Substitutions in a minibinder against 5-carboxymethyl-2-hydroxymuconate isomerase

The target is 5-carboxymethyl-2-hydroxymuconate isomerase from Alcaligenaceae.

Target sequence: MPHIIVEYSSNIEPTCCAADLLQSVHQAALDSGIFEPSAVRTRAAPRSLYLVGQNTDPTAGFIHITARIRPGRTTETLESLLRALVDSTEGYLRTANYAAPLMLNVEIDELPALRLGSRLFN

Starting binder: GERERLRAYYERLERRYAGLGPPADRALALLERELAAHAGDPRVPPDLRNLFDSIEIQLEAIERANQ

Predicted structure:
């Protein structure tokens, strides 16, 4: 059921391979042990239309990760997941030698109770 | 118009920075992709300016590192 959305300013793409960033984040979610592995869905959301802060540094960018998950997990579990997602993202950025200012945020967005459950088409 | 200005901006960057290696190639490809994605929108130029400015600075840095 979890949907992990990795939204970022496209200006990171010359340095940050989207596929590798997604793999790092996706693997951190799998390694957390709190989700059925086949249910984890991770996607990229590049943004070429953006502003950062006071818009005075053209090199500035952002990565914003939203983990949309079912409610009911403890605060400790959610904090551990947030830490894992941040650590995996920062680890990838260090491997890529990313050097420009980057606003990194990770959040949980609990799904509403009113929803249809997951359905497999075919 | 502004779309023509961004196209000319891309072409200038491509002429100067093509062939500097994979990061430069990805930078130029990103700009070309975004111009193509917004070809029909008359409001595109103001919205893409941050990206173009960022990419030009990155290309300048790549060129310096190659010297």

All structures and binding effects described here are computational predictions, not measurements.

Design 1. With E34K and I55L, the predicted interface becomes much weaker than that of the starting binder. E34, on the binder's second helix, hydrogen-bonds to target S48, while I55, on the third, rests against target P14. The variant has no reliable docked position. Lysine cannot accept a hydrogen bond as glutamate does, and leucine branches differently from isoleucine, so either could be responsible.

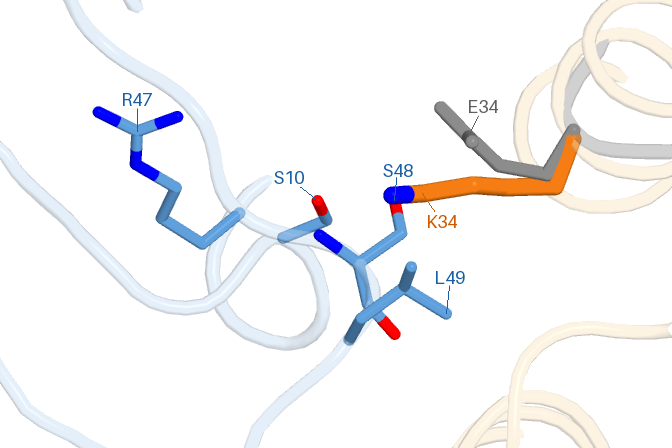
E34K overlaid on the earlier pose near target S10, R47, S48 and L49, with the old side chain gray, the new one orange and the target's residues blue. Each close-up shows one of several predicted models, with close polar atoms joined by dashes; the text goes by what most predictions agree on, which may be fewer bonds.

Design 2. Following L51V and I57N, predicted affinity falls sharply relative to the current lead, still the starting binder. Both positions are on the third helix, where L51 lies against target S10 and N11, and I57 covers target P58 and T59. No convincing complex emerges, plausibly because one hydrophobic side chain is shortened and the other made polar.

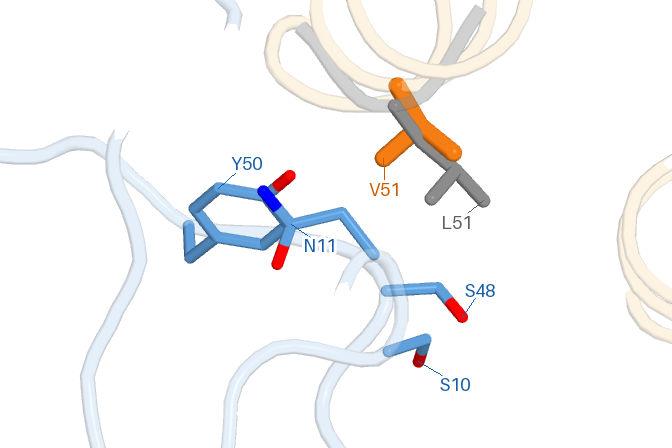
L51V overlaid on the earlier pose, with target S10, N11, S48 and Y50.

Design 3. The binder with L30V and L51E is a far weaker predicted hit than the current lead. L30 reaches from the second helix to target S10 and E13, so both leucines meet the same short target helix. The variant cannot be placed with confidence. Valine has less reach, and glutamate may bring a charge into a partly buried spot.

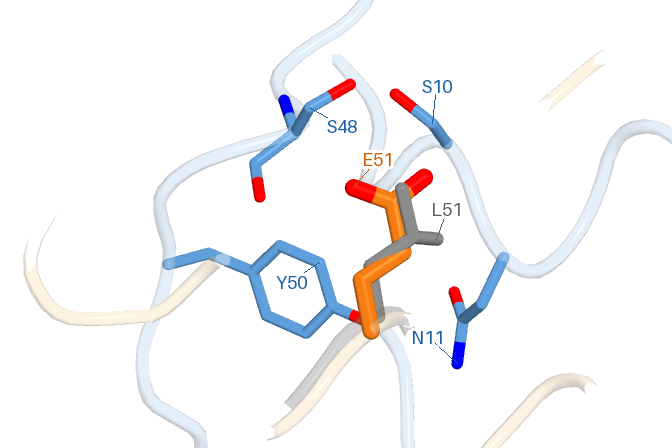
L51E overlaid on the earlier pose, with target S10, N11, S48 and Y50.

Design 4. A65E, taken alone, greatly impairs predicted binding. A65 sits near the end of the third helix and has no persistent contact with the target, yet the glutamate variant loses any well-defined pose. The contacts do not explain this.

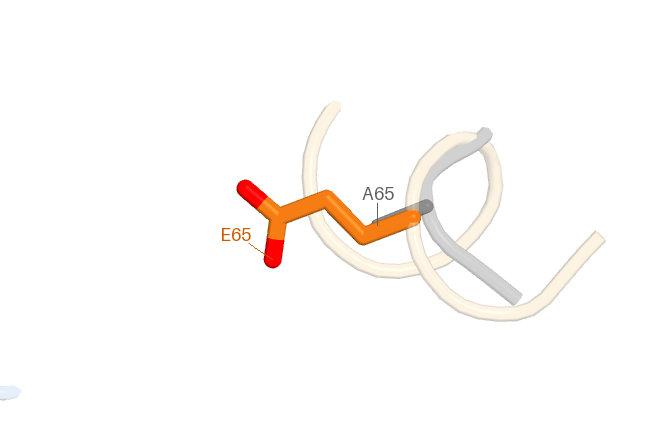
A65E overlaid on the earlier pose, with no target residue close enough to draw.

Design 5. Together, L30Q and L51F strongly destabilize the modelled complex, leaving its geometry uncertain. The leucines beside target S10 give way to a polar amide and a bulky aromatic ring. Phenylalanine keeps position 51 hydrophobic, so shape may matter there, though L30Q could equally account for the loss.

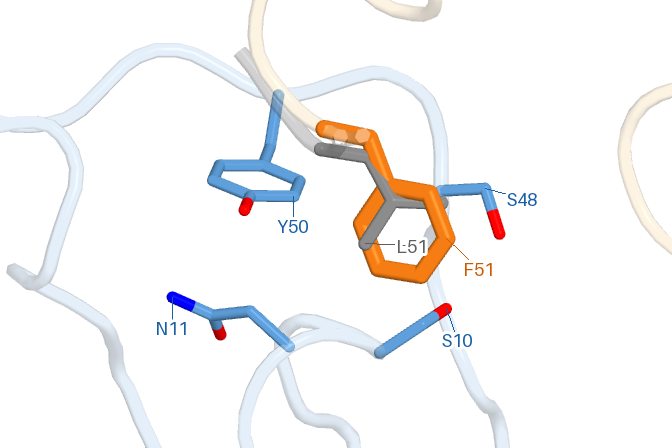
L51F overlaid on the earlier pose, with target S10, N11, S48 and Y50.

Design 6. R33S and E34Q give a much worse predicted binder, with no dependable pose. On the second helix, R33 forms a salt bridge with target E13, which serine has neither the length nor the charge to make. Glutamine could in principle retain E34's hydrogen bond to target S48. That makes the salt bridge a natural suspect, although the pair cannot be separated.

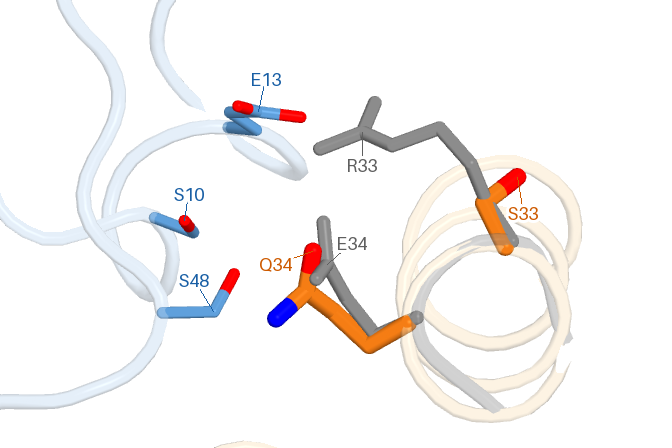
R33S and E34Q overlaid on the earlier pose, with target S10, E13 and S48.

Design 7. Under V44A, the predicted interface becomes stronger, and this design is now the current lead. Neither valine nor alanine at this third-helix position touches the target steadily. Elsewhere, binder L51 gains contact with target S48, while binder L48 and D53 ease away from target L49 and P58, respectively. Alanine favors helices more than valine does and may let this segment settle differently, but the contacts offer no clear cause.

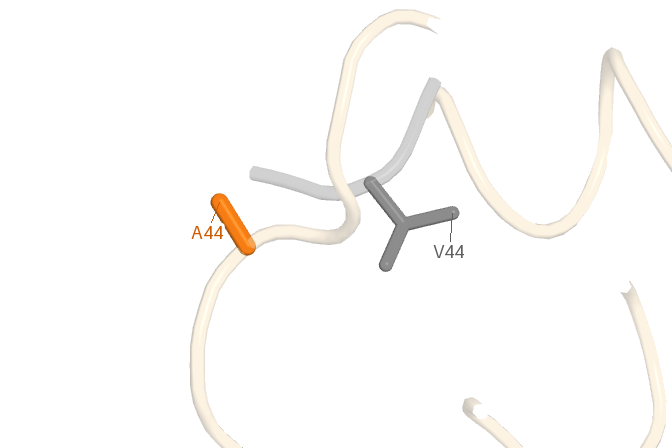
V44A, with the old binder overlaid on the new pose and no target residue close enough to draw.

Design 8. After P23R and D47A, predicted affinity increases over the current lead, and both are carried forward with V44A. On the second helix, P23 only grazes target P14, whereas R23 lies against it, and binder R26 gives up its own packing there. On the third helix, D47 hardly reaches target L49, but A47 makes proper contact. A methyl group should suit that leucine better than a carboxylate does, though either substitution may supply the gain.

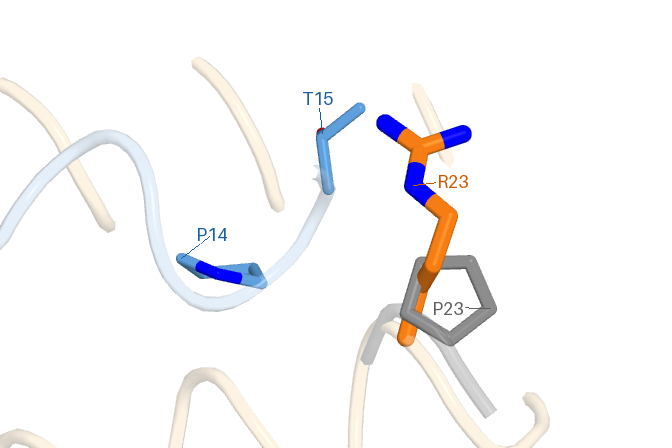
P23R beside target P14 and T15.

Design 9. The binder carrying L48F is a weaker predicted hit than the current lead. In the lead, L48 on the third helix sits against target L49, but phenylalanine loses that contact and merely brushes target S48. Binder R26, P45 and N50 pick up packing with target P14, L49 and Y50, respectively, without making up the difference. The ring seems a poorer fit for this loop than leucine.

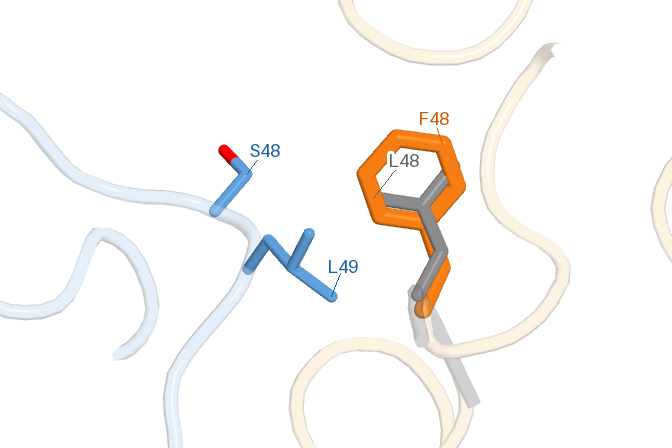
L48F beside target S48 and L49.

Design 10. E34M combined with L51V severely impairs predicted binding. M34 still touches target S48 but loses the glutamate's hydrogen bond. V51 keeps target S48 and gains Y50, but lets go of N11, and binder R26 returns to target P14. The binder still docks, which suggests that contact with the loop cannot replace the hydrogen bond, the hold on target N11, or both.

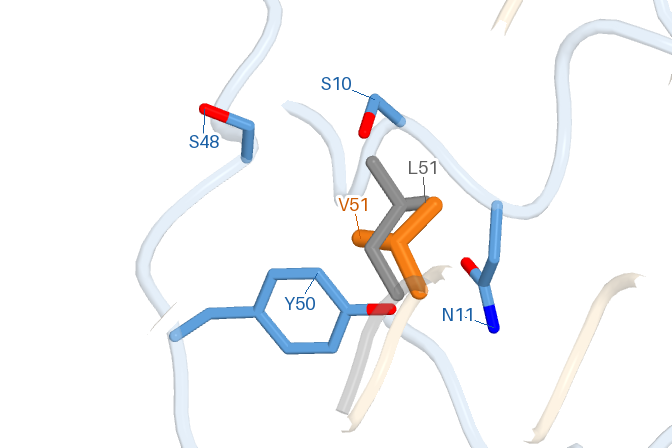
L51V among target S10, N11, S48 and Y50.

Design 11. The pairing of A44K and S54Y greatly destabilizes the predicted complex, and no trustworthy pose remains. A44 lies just at the edge of target L49. S54, midway along the third helix, hydrogen-bonds to target N11 and to the backbone of target P58, bridging the target's helix and a loop. Tyrosine is probably too large for that gap, though the lysine may also contribute.

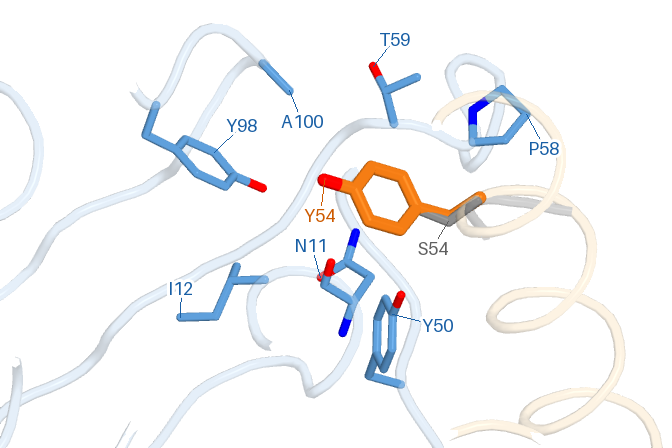
S54Y overlaid on the earlier pose, with target residues including N11, Y50, P58 and T59.

Design 12. L30T and L51N make a far worse predicted binder, whose placement is unresolved. Smaller polar side chains replace the leucines that cover target S10 and E13 (from position 30) and N11 and S48 (from position 51). Although those target residues are polar, they appear to be better served by close-fitting hydrocarbon than by these potential hydrogen-bond partners.

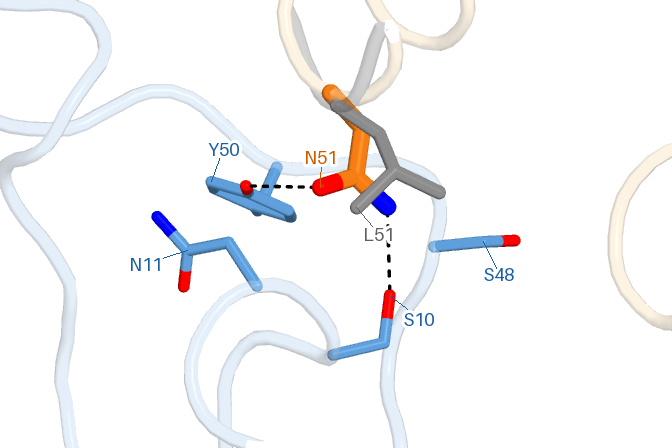
L51N among target S10, N11, S48 and Y50.

Design 13. With L48M, the modelled interface becomes weaker. Methionine meets target L49 just as leucine does, so the contacts alone do not account for the drop. As with phenylalanine, being hydrophobic is apparently not enough, and leucine's branched shape may fit better than a flexible chain.

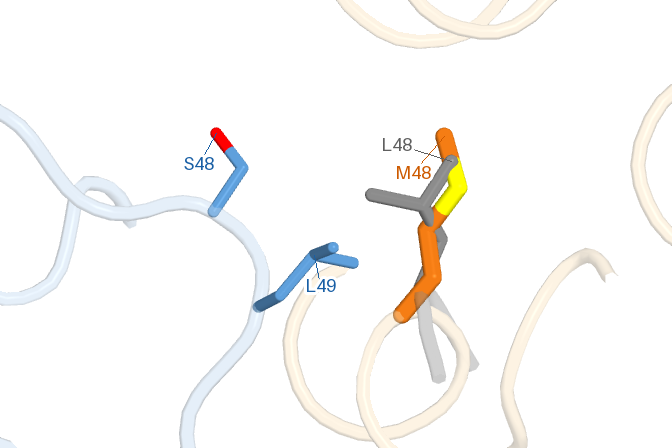
L48M beside target S48 and L49.

Design 14. Following S54A and Q58A, expected affinity drops steeply against the current lead, and the docking becomes unreliable. Binder Q58, one turn beyond S54, hydrogen-bonds to the backbone of target N11. The alanines remove this link along with the serine's bonds to target N11 and P58, probably leaving the third helix poorly anchored.

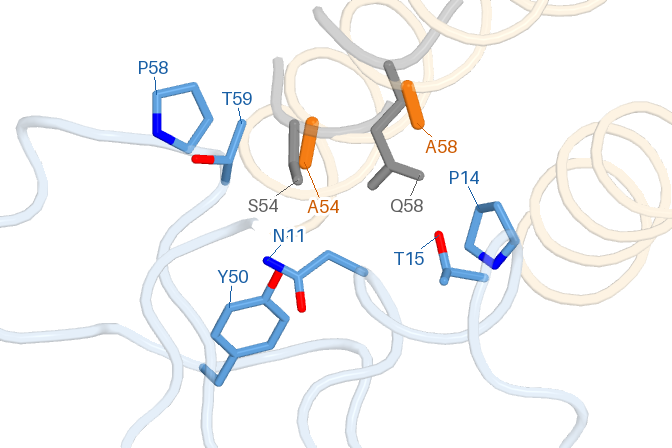
S54A and Q58A among target N11, P14, T15, Y50, P58 and T59.

Design 15. The binder with S54A and I57A is a weaker predicted hit than the current lead. A54 still touches target N11 but makes no hydrogen bonds, and A57 scarcely reaches target P58 and T59, while binder R26 regains packing with target P14. The loss is milder than in design 14, which shares S54A. With the serine gone, binder Q58 therefore seems harder to spare than I57.

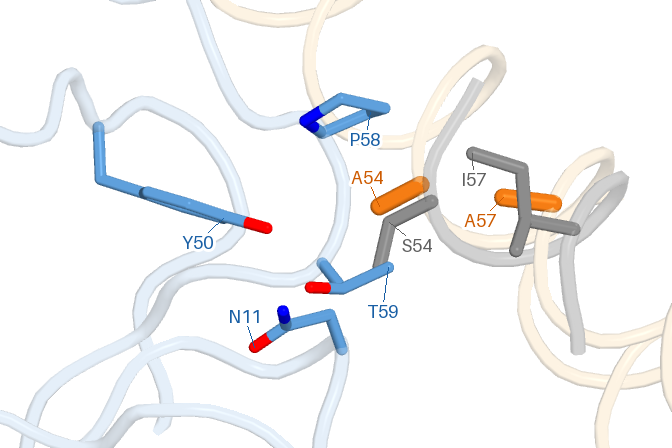
S54A and I57A among target N11, Y50, P58 and T59.

Design 16. L48I with D53E impairs predicted binding. I48 keeps target L49 and adds S48, but the longer E53 largely loses the aspartate's contact with target P58. Binder R26 again settles against target P14. The result fits a preference for leucine at 48, although the acidic swap could also be to blame.

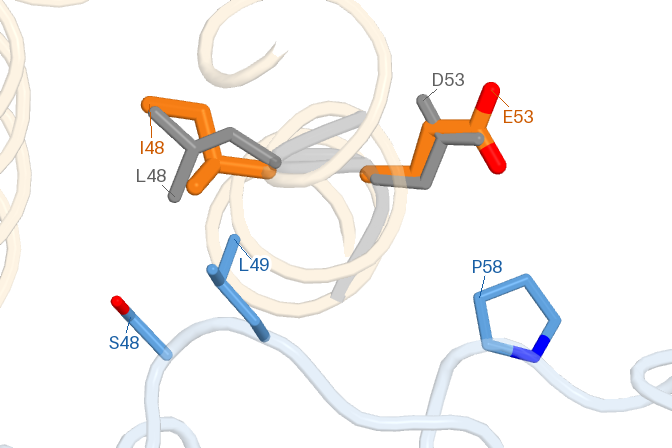
L48I and D53E beside target S48, L49 and P58.

Design 17. Y9R and P45M together stabilize the predicted complex, and both join the current lead. Neither position 9, on the first helix, nor 45, on the third, contacts the target steadily before or after. Binder S54 shifts its packing from target N11 to P58, I55 gains target N11, and R26 recovers target P14. That last change also appears in weaker designs, so it is unlikely to be the whole explanation. The benefit looks indirect, perhaps through the way the helices sit.

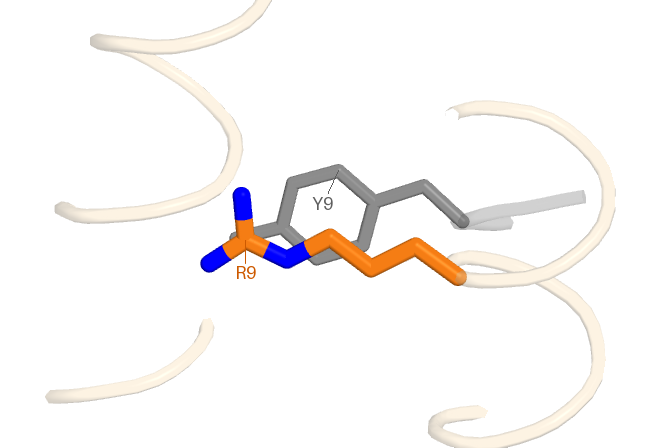
Y9R, with no target residue close enough to draw.

Design 18. A27R and I57M yield a much worse predicted binder, with no credible pose. A27, on the second helix, sits directly against target P14, where there may be little room for arginine. Methionine also alters the fit to target P58 and T59. Since design 15 still docks with alanine at 57, crowding seems likelier than simple loss of contact, though it could arise at either site.

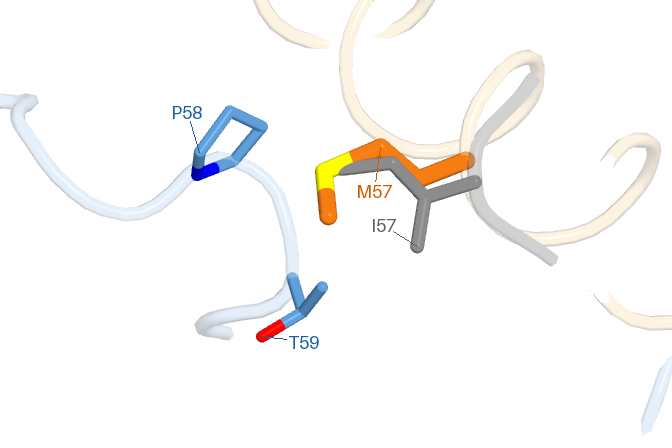
I57M beside target P58 and T59.

Design 19. Under R23F and A27L, the predicted interface becomes far weaker, and the binder has no settled position. In the current lead, R23 only skims target P14 and T15, while A27 is in close contact with P14. This design and the previous one both enlarge position 27, which suggests a need for a small side chain, though neither tests it alone.

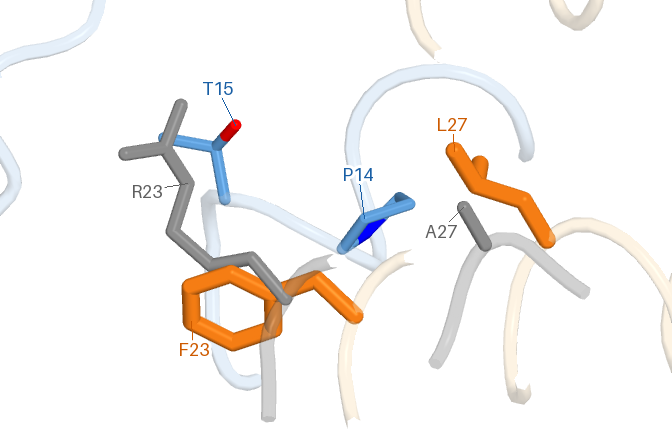
R23F and A27L beside target P14 and T15.

The best overall is design 17, carrying Y9R, P23R, V44A, P45M and D47A. It is predicted to bind far better than the starting binder, with a confidently modelled interface.

Final binder: GERERLRARYERLERRYAGLGPRADRALALLERELAAHAGDPRAMPALRNLFDSIEIQLEAIERANQ

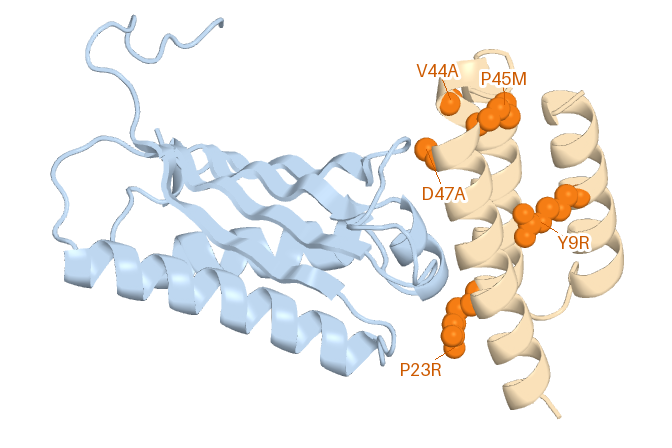
The whole final complex, with the target pale blue, the binder pale orange and the side chains that differ from the start as orange spheres.

The predictions favor a binder whose second and third helices grip the target's short helix around N11 and P14, together with the neighboring loops. The nonpolar contacts call for particular shapes: leucines at binder 30 and 51 against that helix, a small A27 and a branched I55 at target P14, and I57 over target P58 and T59. Near target L49, leucine is preferred at binder 48, with alanines at 44 and 47.

The favored polar contacts are binder R33 to target E13, E34 to target S48, R26 to the backbone of target P14, S54 to target N11 and the P58 backbone, and Q58 to the backbone of target N11. Most of these positions were changed only in pairs, and R26 not at all, so their individual weights remain uncertain.

The predictions argue against bulk at binder 27 or 54, against replacing the interface leucines even with other hydrophobic residues, and against stripping out the polar anchors. The gains come from the rim of the interface and beyond it, but A65E shows that a position without steady target contact is not automatically free to change.